User: The target is bacterial trigger factor. These are the sequences.
Target: MQIIDEEVKKTLEIFKVLELKPAQTKEHVEKLKNVLLMDMVAEAFAEKGQMVENASFTQDDIEDFLTDNYDEAEIAEILSRVSRDVVVEYFSKTLKGASDDVIERVNAILTSKFE
Starting VH and VL, each numbered sequentially from its own first residue: VH: QVQLQQSGPGLVKPSGTLSLTCAVSGASMSKGEHFSWVRQSPGRGLEWIGGIHYLEISYYSPSLKSRVTMSVDQPKNQFSLHLTSVTAADTAVYYCARTYRRTTYWGQGTLVTVSS VL: DIQLTQSPSSLSVSVGDRVTITCRASQAFYGYTAWYQQKPGKAPKLLLYAGKFQMSGVPSRFSGSGSGTDFTLTISSLQPEDFATYYCQHWLLRWFFGGGTKVEIK

The predicted pose of the binder on its target:
Amino acid sequence: MQIIDEEVKKTLEIFKVLELKPAQTKEHVEKLKNVLLMDMVAEAFAEKGQMVENASFTQDDIEDFLTDNYDEAEIAEILSRVSRDVVVEYFSKTLKGASDDVIERVNAILTSKFE
Amino acid sequence: QVQLQQSGPGLVKPSGTLSLTCAVSGASMSKGEHFSWVRQSPGRGLEWIGGIHYLEISYYSPSLKSRVTMSVDQPKNQFSLHLTSVTAADTAVYYCARTYRRTTYWGQGTLVTVSS
Amino acid sequence: DIQLTQSPSSLSVSVGDRVTITCRASQAFYGYTAWYQQKPGKAPKLLLYAGKFQMSGVPSRFSGSGSGTDFTLTISSLQPEDFATYYCQHWLLRWFFGGGTKVEIK
């Protein structure tokens, strides 16, 4: 299951639309992936009434937890909310000044089909 | 326990400005919150007017974007709608809504009539 | 950009009937579709999230299904309190509502 990698790709495309020049180095891609993973864990555990402890989770652990506890449509909904919040929180200054056209393009990327 | 209470005038003159405020109780404003305004003309469906993120990043319906602004007042735990140059076509029940995670809470609705 | 076409616009039905309402999206999505119930003079009430999962307190007779662009709300046996207007919604940054389906007593 590569659902997390697809969400990272969407967020990187949003970087491009916002005309931000993130270092597209391996380190920056991994940092973004880690932020998404941690936020997904927090969201998914909260939806099941579970507390997130100070534990290390691999991507496989998180994907196993999601597929064990959620339907595919639920996973897509969780990922969409997490991706939206990551985009809004980390790019808030840029989005505040963005044109309607830019906001529409960001929304279109965020709402694109999850596969 | 989260409740949204709307306030604002129910009568607005043509070419005037419609202004509504939504007060949130039972929760402090926090990261990840989105606030929306939705209206419903008599006998018609729901029409999204726009939304604003907690950090004041706004998203407006294309059909209304030239006339609409929204704002958040974090110290007062409130968010507001302003719609300018109103006509009779803007007569509707206006709802505020607060979305956090998968939960959306709605205000009670405010009928706003645009009339001479 | 996203358009939701909801059908039918109204139904005339009896208590106990099975009700089916469809929503067609202009783009294929997972997890972005919600269903709302609205009674006269009341704010909309969220029934289903992610196209098919009941919010807390929603009776089991309400169910959702669908994939890609086509989504369905089903009321398995209509009760007197279910006469209302139903809306599908896509959400995220921008919200989109279907045109609504009014379920009326026959």
All structures here are computer models, and whether a change raises, lowers or preserves binding is likewise a computed judgement, not a measurement. Does the VH R102->I/VL F29->M/VL Y49->F variant still hold onto the target as well as before?

Model: In the parent sequence, here the starting design, VH R102 forms a salt bridge with the target's E47, VL F29 packs against T111, and VL Y49 hydrogen-bonds to E74. No, the variant is predicted to hold on far less well. The model gives no trustworthy placement for the new side chains. A likely factor is that isoleucine cannot answer the charge of E47, though the three substitutions came together and can't be separated.

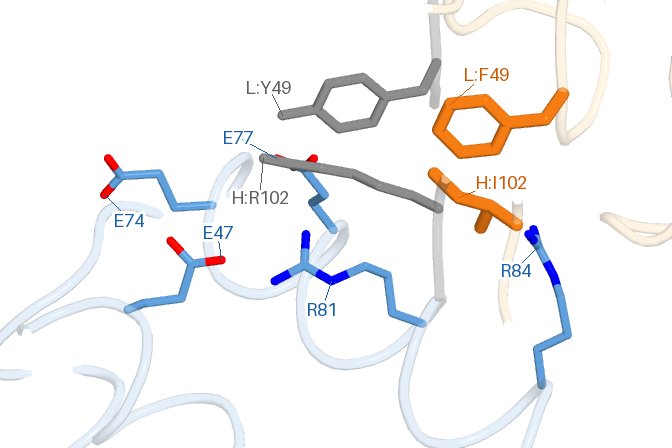
VH R102->I and VL Y49->F, with old side chains in gray, new ones in orange and the target's E47, E74, E77, R81 and R84 in blue. Dashes in these pictures mark polar contacts in a single prediction; the description keeps to bonds found in a majority of the models.

User: How does the VH Y59->N/VL Y30->F variant stack up against the parent sequence on binding?

Model: VH Y59 packs against the target's I103, while VL Y30 rests on A76 and K113. The variant is predicted to fall far behind, so the parent sequence stays unchanged. Its new contacts can't be read with confidence. Asparagine is smaller and more polar than tyrosine, which probably suits greasy I103 poorly. What Y30->F contributes is unclear.

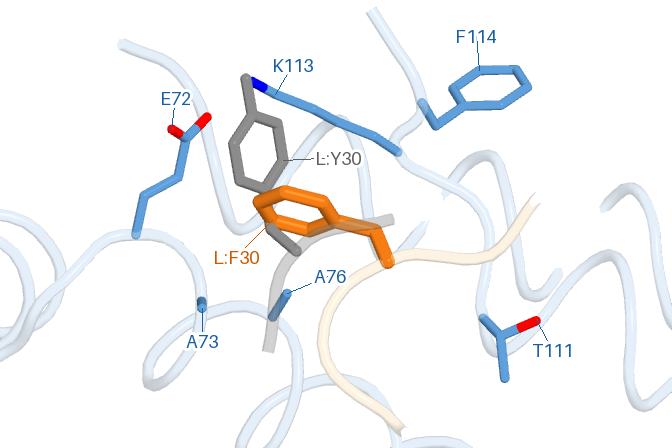
VL Y30->F beside the target's A73, A76, K113 and neighboring residues.

User: Does VL Y30->F/L93->D/R94->S reduce how well the binder holds onto the target?

Model: Y30 sits on the target's A76 and K113. L93 nestles among R84, V106, N107 and L110, and its backbone hydrogen-bonds to N107. R94 pairs with E104 in a salt bridge, also touches N107, and makes a backbone hydrogen bond there. Yes, the predicted hold is greatly reduced, and no reliable new contacts emerge. The likely trouble is a negative charge placed near V106 and L110, together with the loss of the positive charge facing E104.

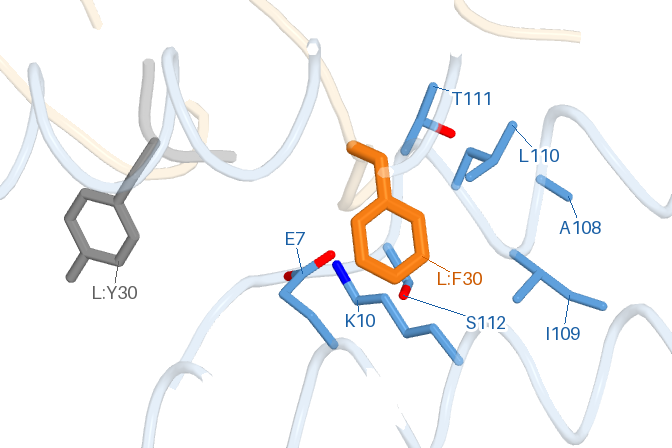
VL Y30->F laid onto the earlier design's pose, near the target's L110, T111 and S112.

User: Statement: VH R102->Y/VL R94->H would impair recognition of the target. True?

Model: Both arginines make salt bridges in the parent sequence, VH R102 with the target's E47 and VL R94 with E104. True, recognition is predicted to be badly impaired. The replacements have no dependable modelled position. Tyrosine is neutral and histidine is at best weakly charged, so both acids probably lose a strong partner.

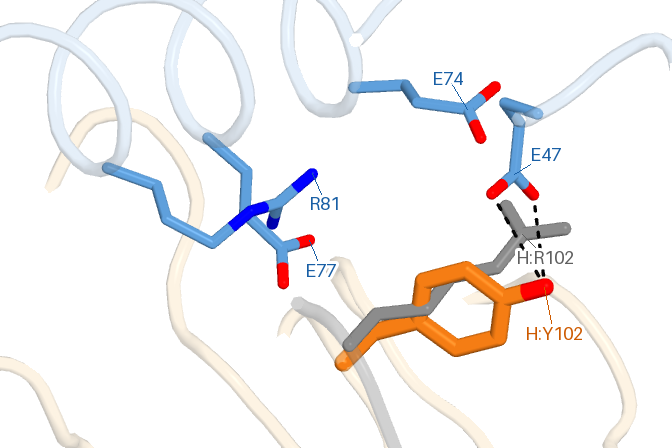
VH R102->Y near the target's E47, E74, E77 and R81.

User: With respect to the target, is the VH G32->A/VL F29->L variant predicted to be an improvement on the parent sequence?

Model: VH G32 only grazes the target's R84, D85 and E89, and VL F29 packs against T111. No, it is predicted to be a large step backward. The new contacts are unresolved. Leucine lacks phenylalanine's aromatic ring, but that alone hardly accounts for so large a drop, and the contacts don't explain the rest.

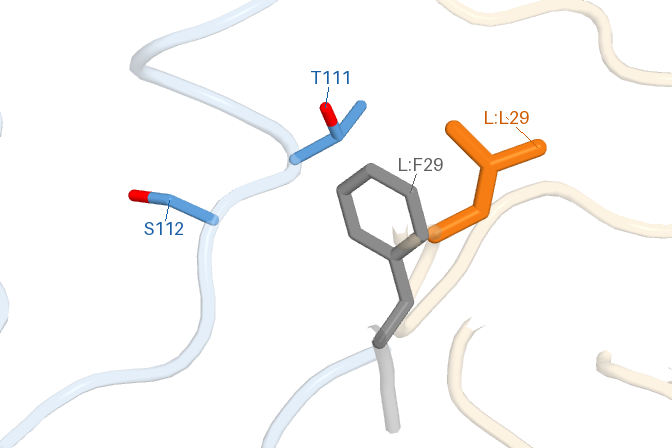
VL F29->L beside the target's T111 and S112.

User: Good or bad for binding: VH H53->Y/VL G31->D/VL K52->S?

Model: VH H53 packs against the target's V88. VL G31 lies lightly against A73, A76 and E77, and VL K52 has a salt bridge with D71. Bad, by a wide margin in the predictions, with no clear view of the new contacts. The two VL substitutions add a negative charge near E77 and remove a positive one facing D71, which is a plausible cause. H53->Y can't be judged from this mixture.

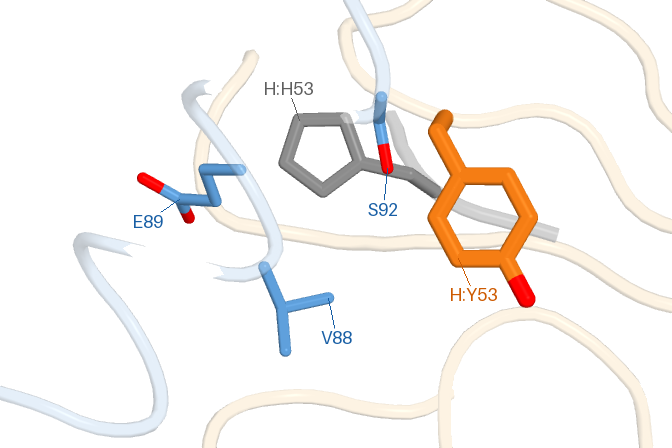
VH H53->Y near the target's V88, E89 and S92.

User: Does the VH G32->S/VL L93->E variant still hold onto the target as well as before?

Model: G32 has only faint contact with the target's R84, D85 and E89. L93 packs on R84, V106, N107 and L110, with a backbone hydrogen bond to N107. No, it is predicted to hold on much less well, and the model can't place the new side chains securely. A charged glutamate is probably a poor replacement for leucine beside V106 and L110. The effect of G32->S remains unknown.

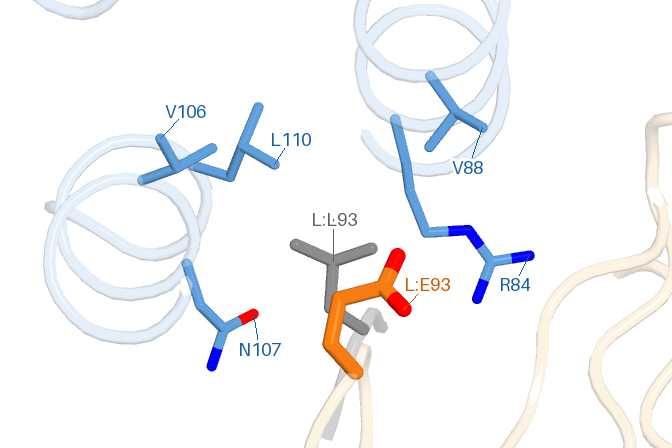
VL L93->E among the target's R84, V88, V106, N107 and L110.

User: How does the VL Y49->D/F53->K/R94->G variant stack up against the parent sequence on binding?

Model: Y49 hydrogen-bonds to the target's E74, F53 packs on D71 and E74, and R94 bridges to E104 while touching N107. The variant is predicted to be behind, plainly though not drastically. None of its new contacts is modelled reliably. Two losses look relevant: aspartate puts a negative charge near E74, and glycine gives E104 no side-chain partner. Lysine near D71 and E74 looks reasonable on charge, but its own effect is hidden.

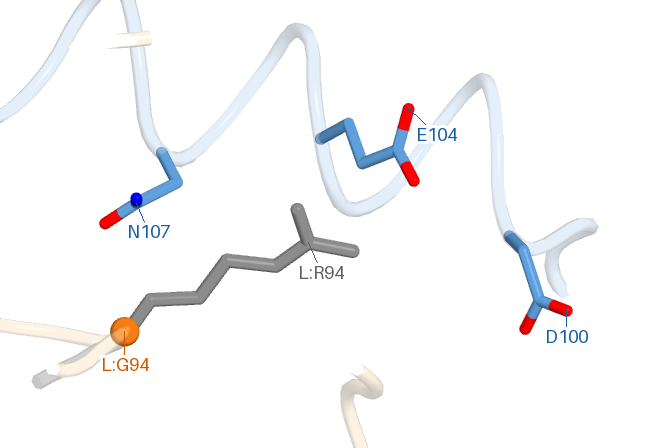
VL R94->G near the target's D100, E104 and N107.

User: Does VH K31->G/VH R101->S/VL F29->Y reduce how well the binder holds onto the target?

Model: VH K31 packs on the target's E89, VH R101 both packs on E43 and forms a salt bridge with it, and VL F29 packs on T111. Yes, the hold is predicted to weaken greatly, with no usable picture of the replacements. The simplest inference is that two positive side chains facing acids have gone, though F29->Y may also contribute.

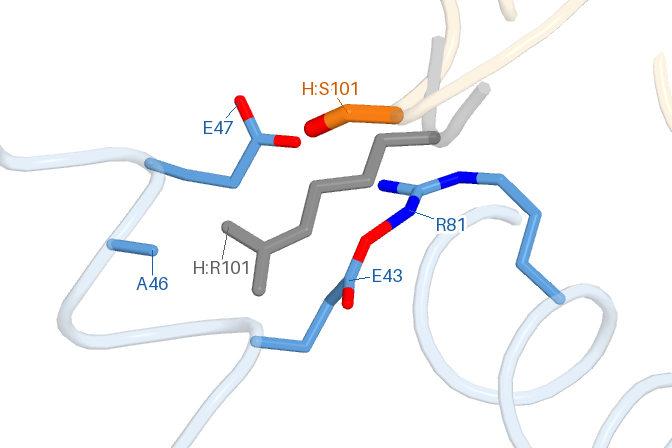
VH R101->S laid onto the earlier design's pose, near the target's E43, A46, E47 and R81.

User: Statement: VH R101->G/VH R102->P/VL A50->V would impair recognition of the target. True?

Model: R101 and R102 make salt bridges with the target's E43 and E47, respectively, and VL A50 packs on A73 and E77. True, the predicted impairment is severe. Where the new residues settle is uncertain. Losing both arginines probably leaves E43 and E47 without charged partners. A50->V is not isolated.

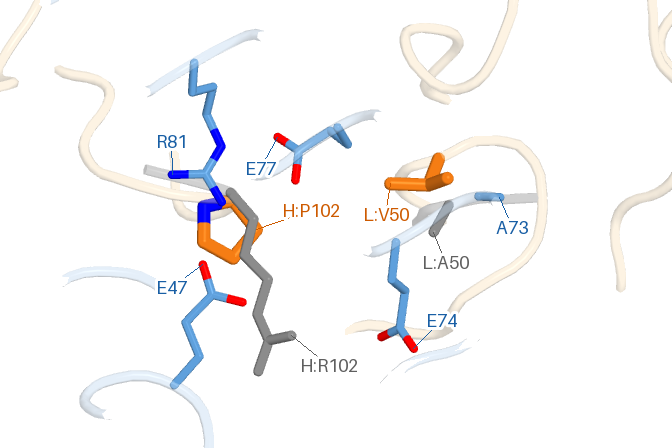
VL A50->V and VH R102->P near the target's E47, A73, E74, E77 and R81.

User: With respect to the target, is the VH G32->R/VL L92->A variant predicted to be an improvement on the parent sequence?

Model: G32 barely reaches the target's R84, D85 and E89, whereas L92 packs on S80, R84, L110 and T111. Yes, a large improvement is predicted, so both substitutions carry forward into the new parent sequence. R32 now forms salt bridges with D39 and E89 and packs on D85 and E89. A92 keeps only a backbone hydrogen bond to R84. There are costs: VL K52 loses its salt bridge with D71, and VL Y49 its hydrogen bond to E74. A positive charge among acids is the likeliest gain, but the pair was not split.

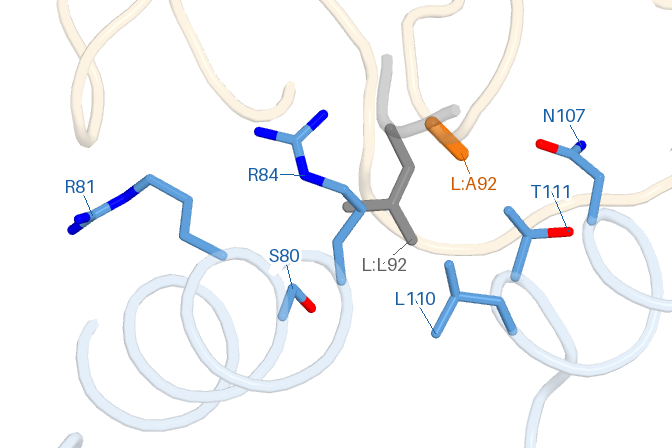
VL L92->A near the target's S80, R81, R84, N107, L110 and T111.

User: Good or bad for binding: VL Y32->W/L93->M?

Model: In the new parent sequence, Y32's side chain hydrogen-bonds to the backbone of the target's S80 and packs on S80, R84 and T111. L93 packs on R84, I103, V106, N107 and L110, with a backbone hydrogen bond to N107. Bad, and strongly so in the predictions. The whole binder shifts: W32 now packs on R84 and V88, and M93 on S92 and K93. Tryptophan's larger bulk may help displace it, but either substitution could be responsible.

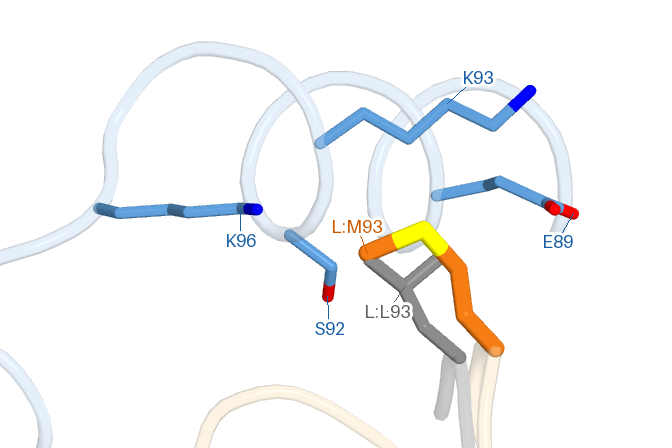
VL L93->M, with the old binder laid onto the new pose, near the target's E89, S92, K93 and K96.

User: Does the VH K31->R/VL Y32->D/VL L93->I variant still hold onto the target as well as before?

Model: K31 now scarcely meets the target's E89. Y32 keeps its hydrogen bond to the S80 backbone and its packing on S80, R84 and T111, and L93 fills the patch around I103, V106 and L110. No, it is predicted to hold on far less well, with the replacement contacts left unclear. Losing Y32's aromatic ring is a likely contributor. K31->R keeps its charge and L93->I stays greasy, so chemistry alone doesn't show what they do.

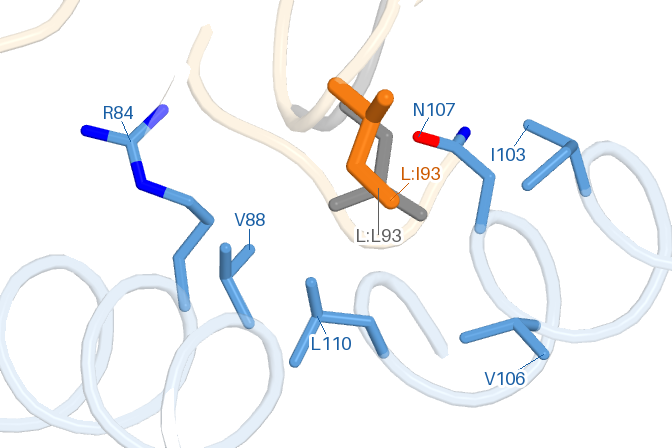
VL L93->I laid onto the earlier design's pose, near the target's R84, V88, I103, V106, N107 and L110.

User: How does the VH H53->Y/Y59->F/T99->E variant stack up against the parent sequence on binding?

Model: H53 packs on the target's V88 and Y59 on I103, while T99 has no steady contact. The variant is predicted to be ahead, a plain gain, and all three substitutions carry forward. Y53 hydrogen-bonds to R84 and packs on R84 and V88, F59 packs on L95 and I103, and E99 forms a salt bridge with R84. The added greasy contact and the opposite charge beside R84 probably help, though their shares are unknown. H53->Y also appeared in a poor combination earlier, so its value may depend on its companions.

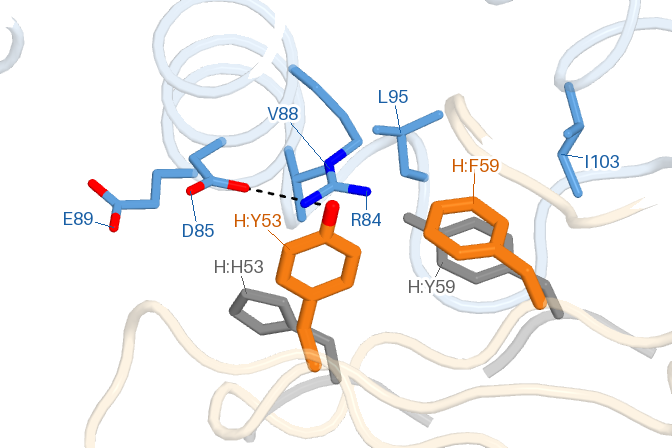
VH Y59->F and H53->Y near the target's R84, D85, V88, E89, L95 and I103.

User: Does VH I57->E/VH R102->H/VL H90->S reduce how well the binder holds onto the target?

Model: I57 packs on the target's S92, L95 and K96. R102 packs on E47 and forms a salt bridge with it, and VL H90 hydrogen-bonds to N107 and packs on T111. Yes, the predicted hold drops sharply, and the parent sequence stands. E57 keeps S92 and K96 but loses L95, H102 has only a backbone hydrogen bond to E43, and S90 makes no steady contact. The lost salt bridge and packing probably matter, in unknown proportion.

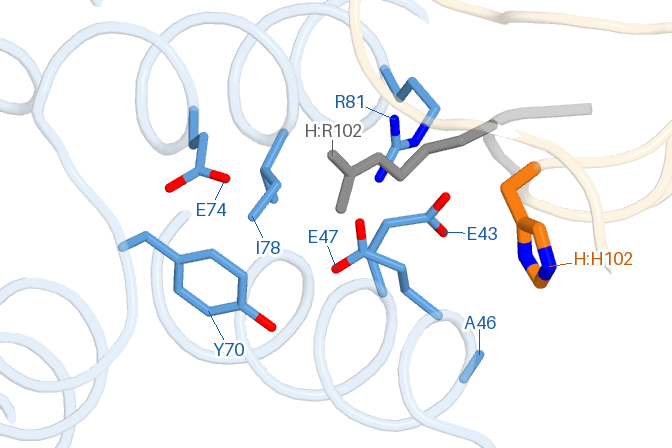
VH R102->H near the target's E43, A46, E47, Y70, E74, I78 and R81.

User: Which design is best overall, and what does this target want from a binder?

Model: The best carries VH G32->R, H53->Y, Y59->F and T99->E with VL L92->A. It is predicted to bind far better than the start, and its modelled interface is moderately confident.
Final VH and VL: VH: QVQLQQSGPGLVKPSGTLSLTCAVSGASMSKREHFSWVRQSPGRGLEWIGGIYYLEISFYSPSLKSRVTMSVDQPKNQFSLHLTSVTAADTAVYYCAREYRRTTYWGQGTLVTVSS VL: DIQLTQSPSSLSVSVGDRVTITCRASQAFYGYTAWYQQKPGKAPKLLLYAGKFQMSGVPSRFSGSGSGTDFTLTISSLQPEDFATYYCQHWALRWFFGGGTKVEIK

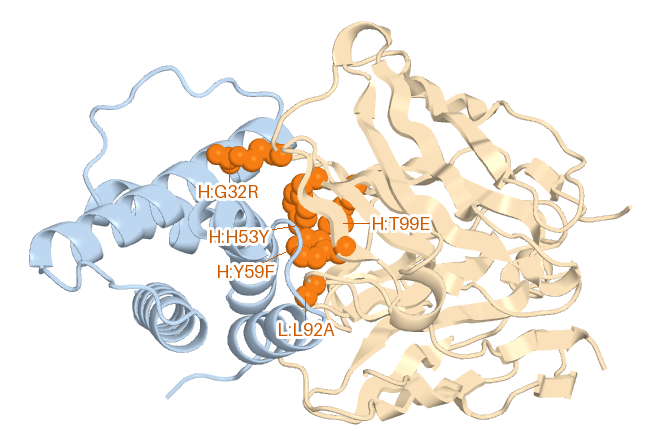
The whole final complex, with the target in pale blue, the binder in pale orange and the side chains that differ from the start as orange spheres.

The predictions favor positive VH side chains facing the target's acids: R101 at E43, R102 at E47 and R32 at D39. Every replacement tried at R101 or R102 sits in a losing variant. At position 32, alanine and serine appear in losing variants and arginine in a winning one. E99 supplies the opposite charge for the target's R84. Near V88, L95 and I103, greasy or aromatic side chains look best: Y53, I57 and F59. Asparagine at 59 and glutamate at 57 both came with large losses.

On VL, the predictions favor keeping L93 against I103, V106 and L110, since aspartate, glutamate, methionine and isoleucine all appear in losing variants. They also favor R94 opposite D100 and E104, Y32 at S80 and T111, and H90 at N107. Alanine is acceptable at 92, at least alongside VH R32. Avoid negative charge near the target's acids or in its greasy patch, and avoid neutral replacements for paired arginines. Because every variant combined substitutions, these are leanings for each position, not isolated effects.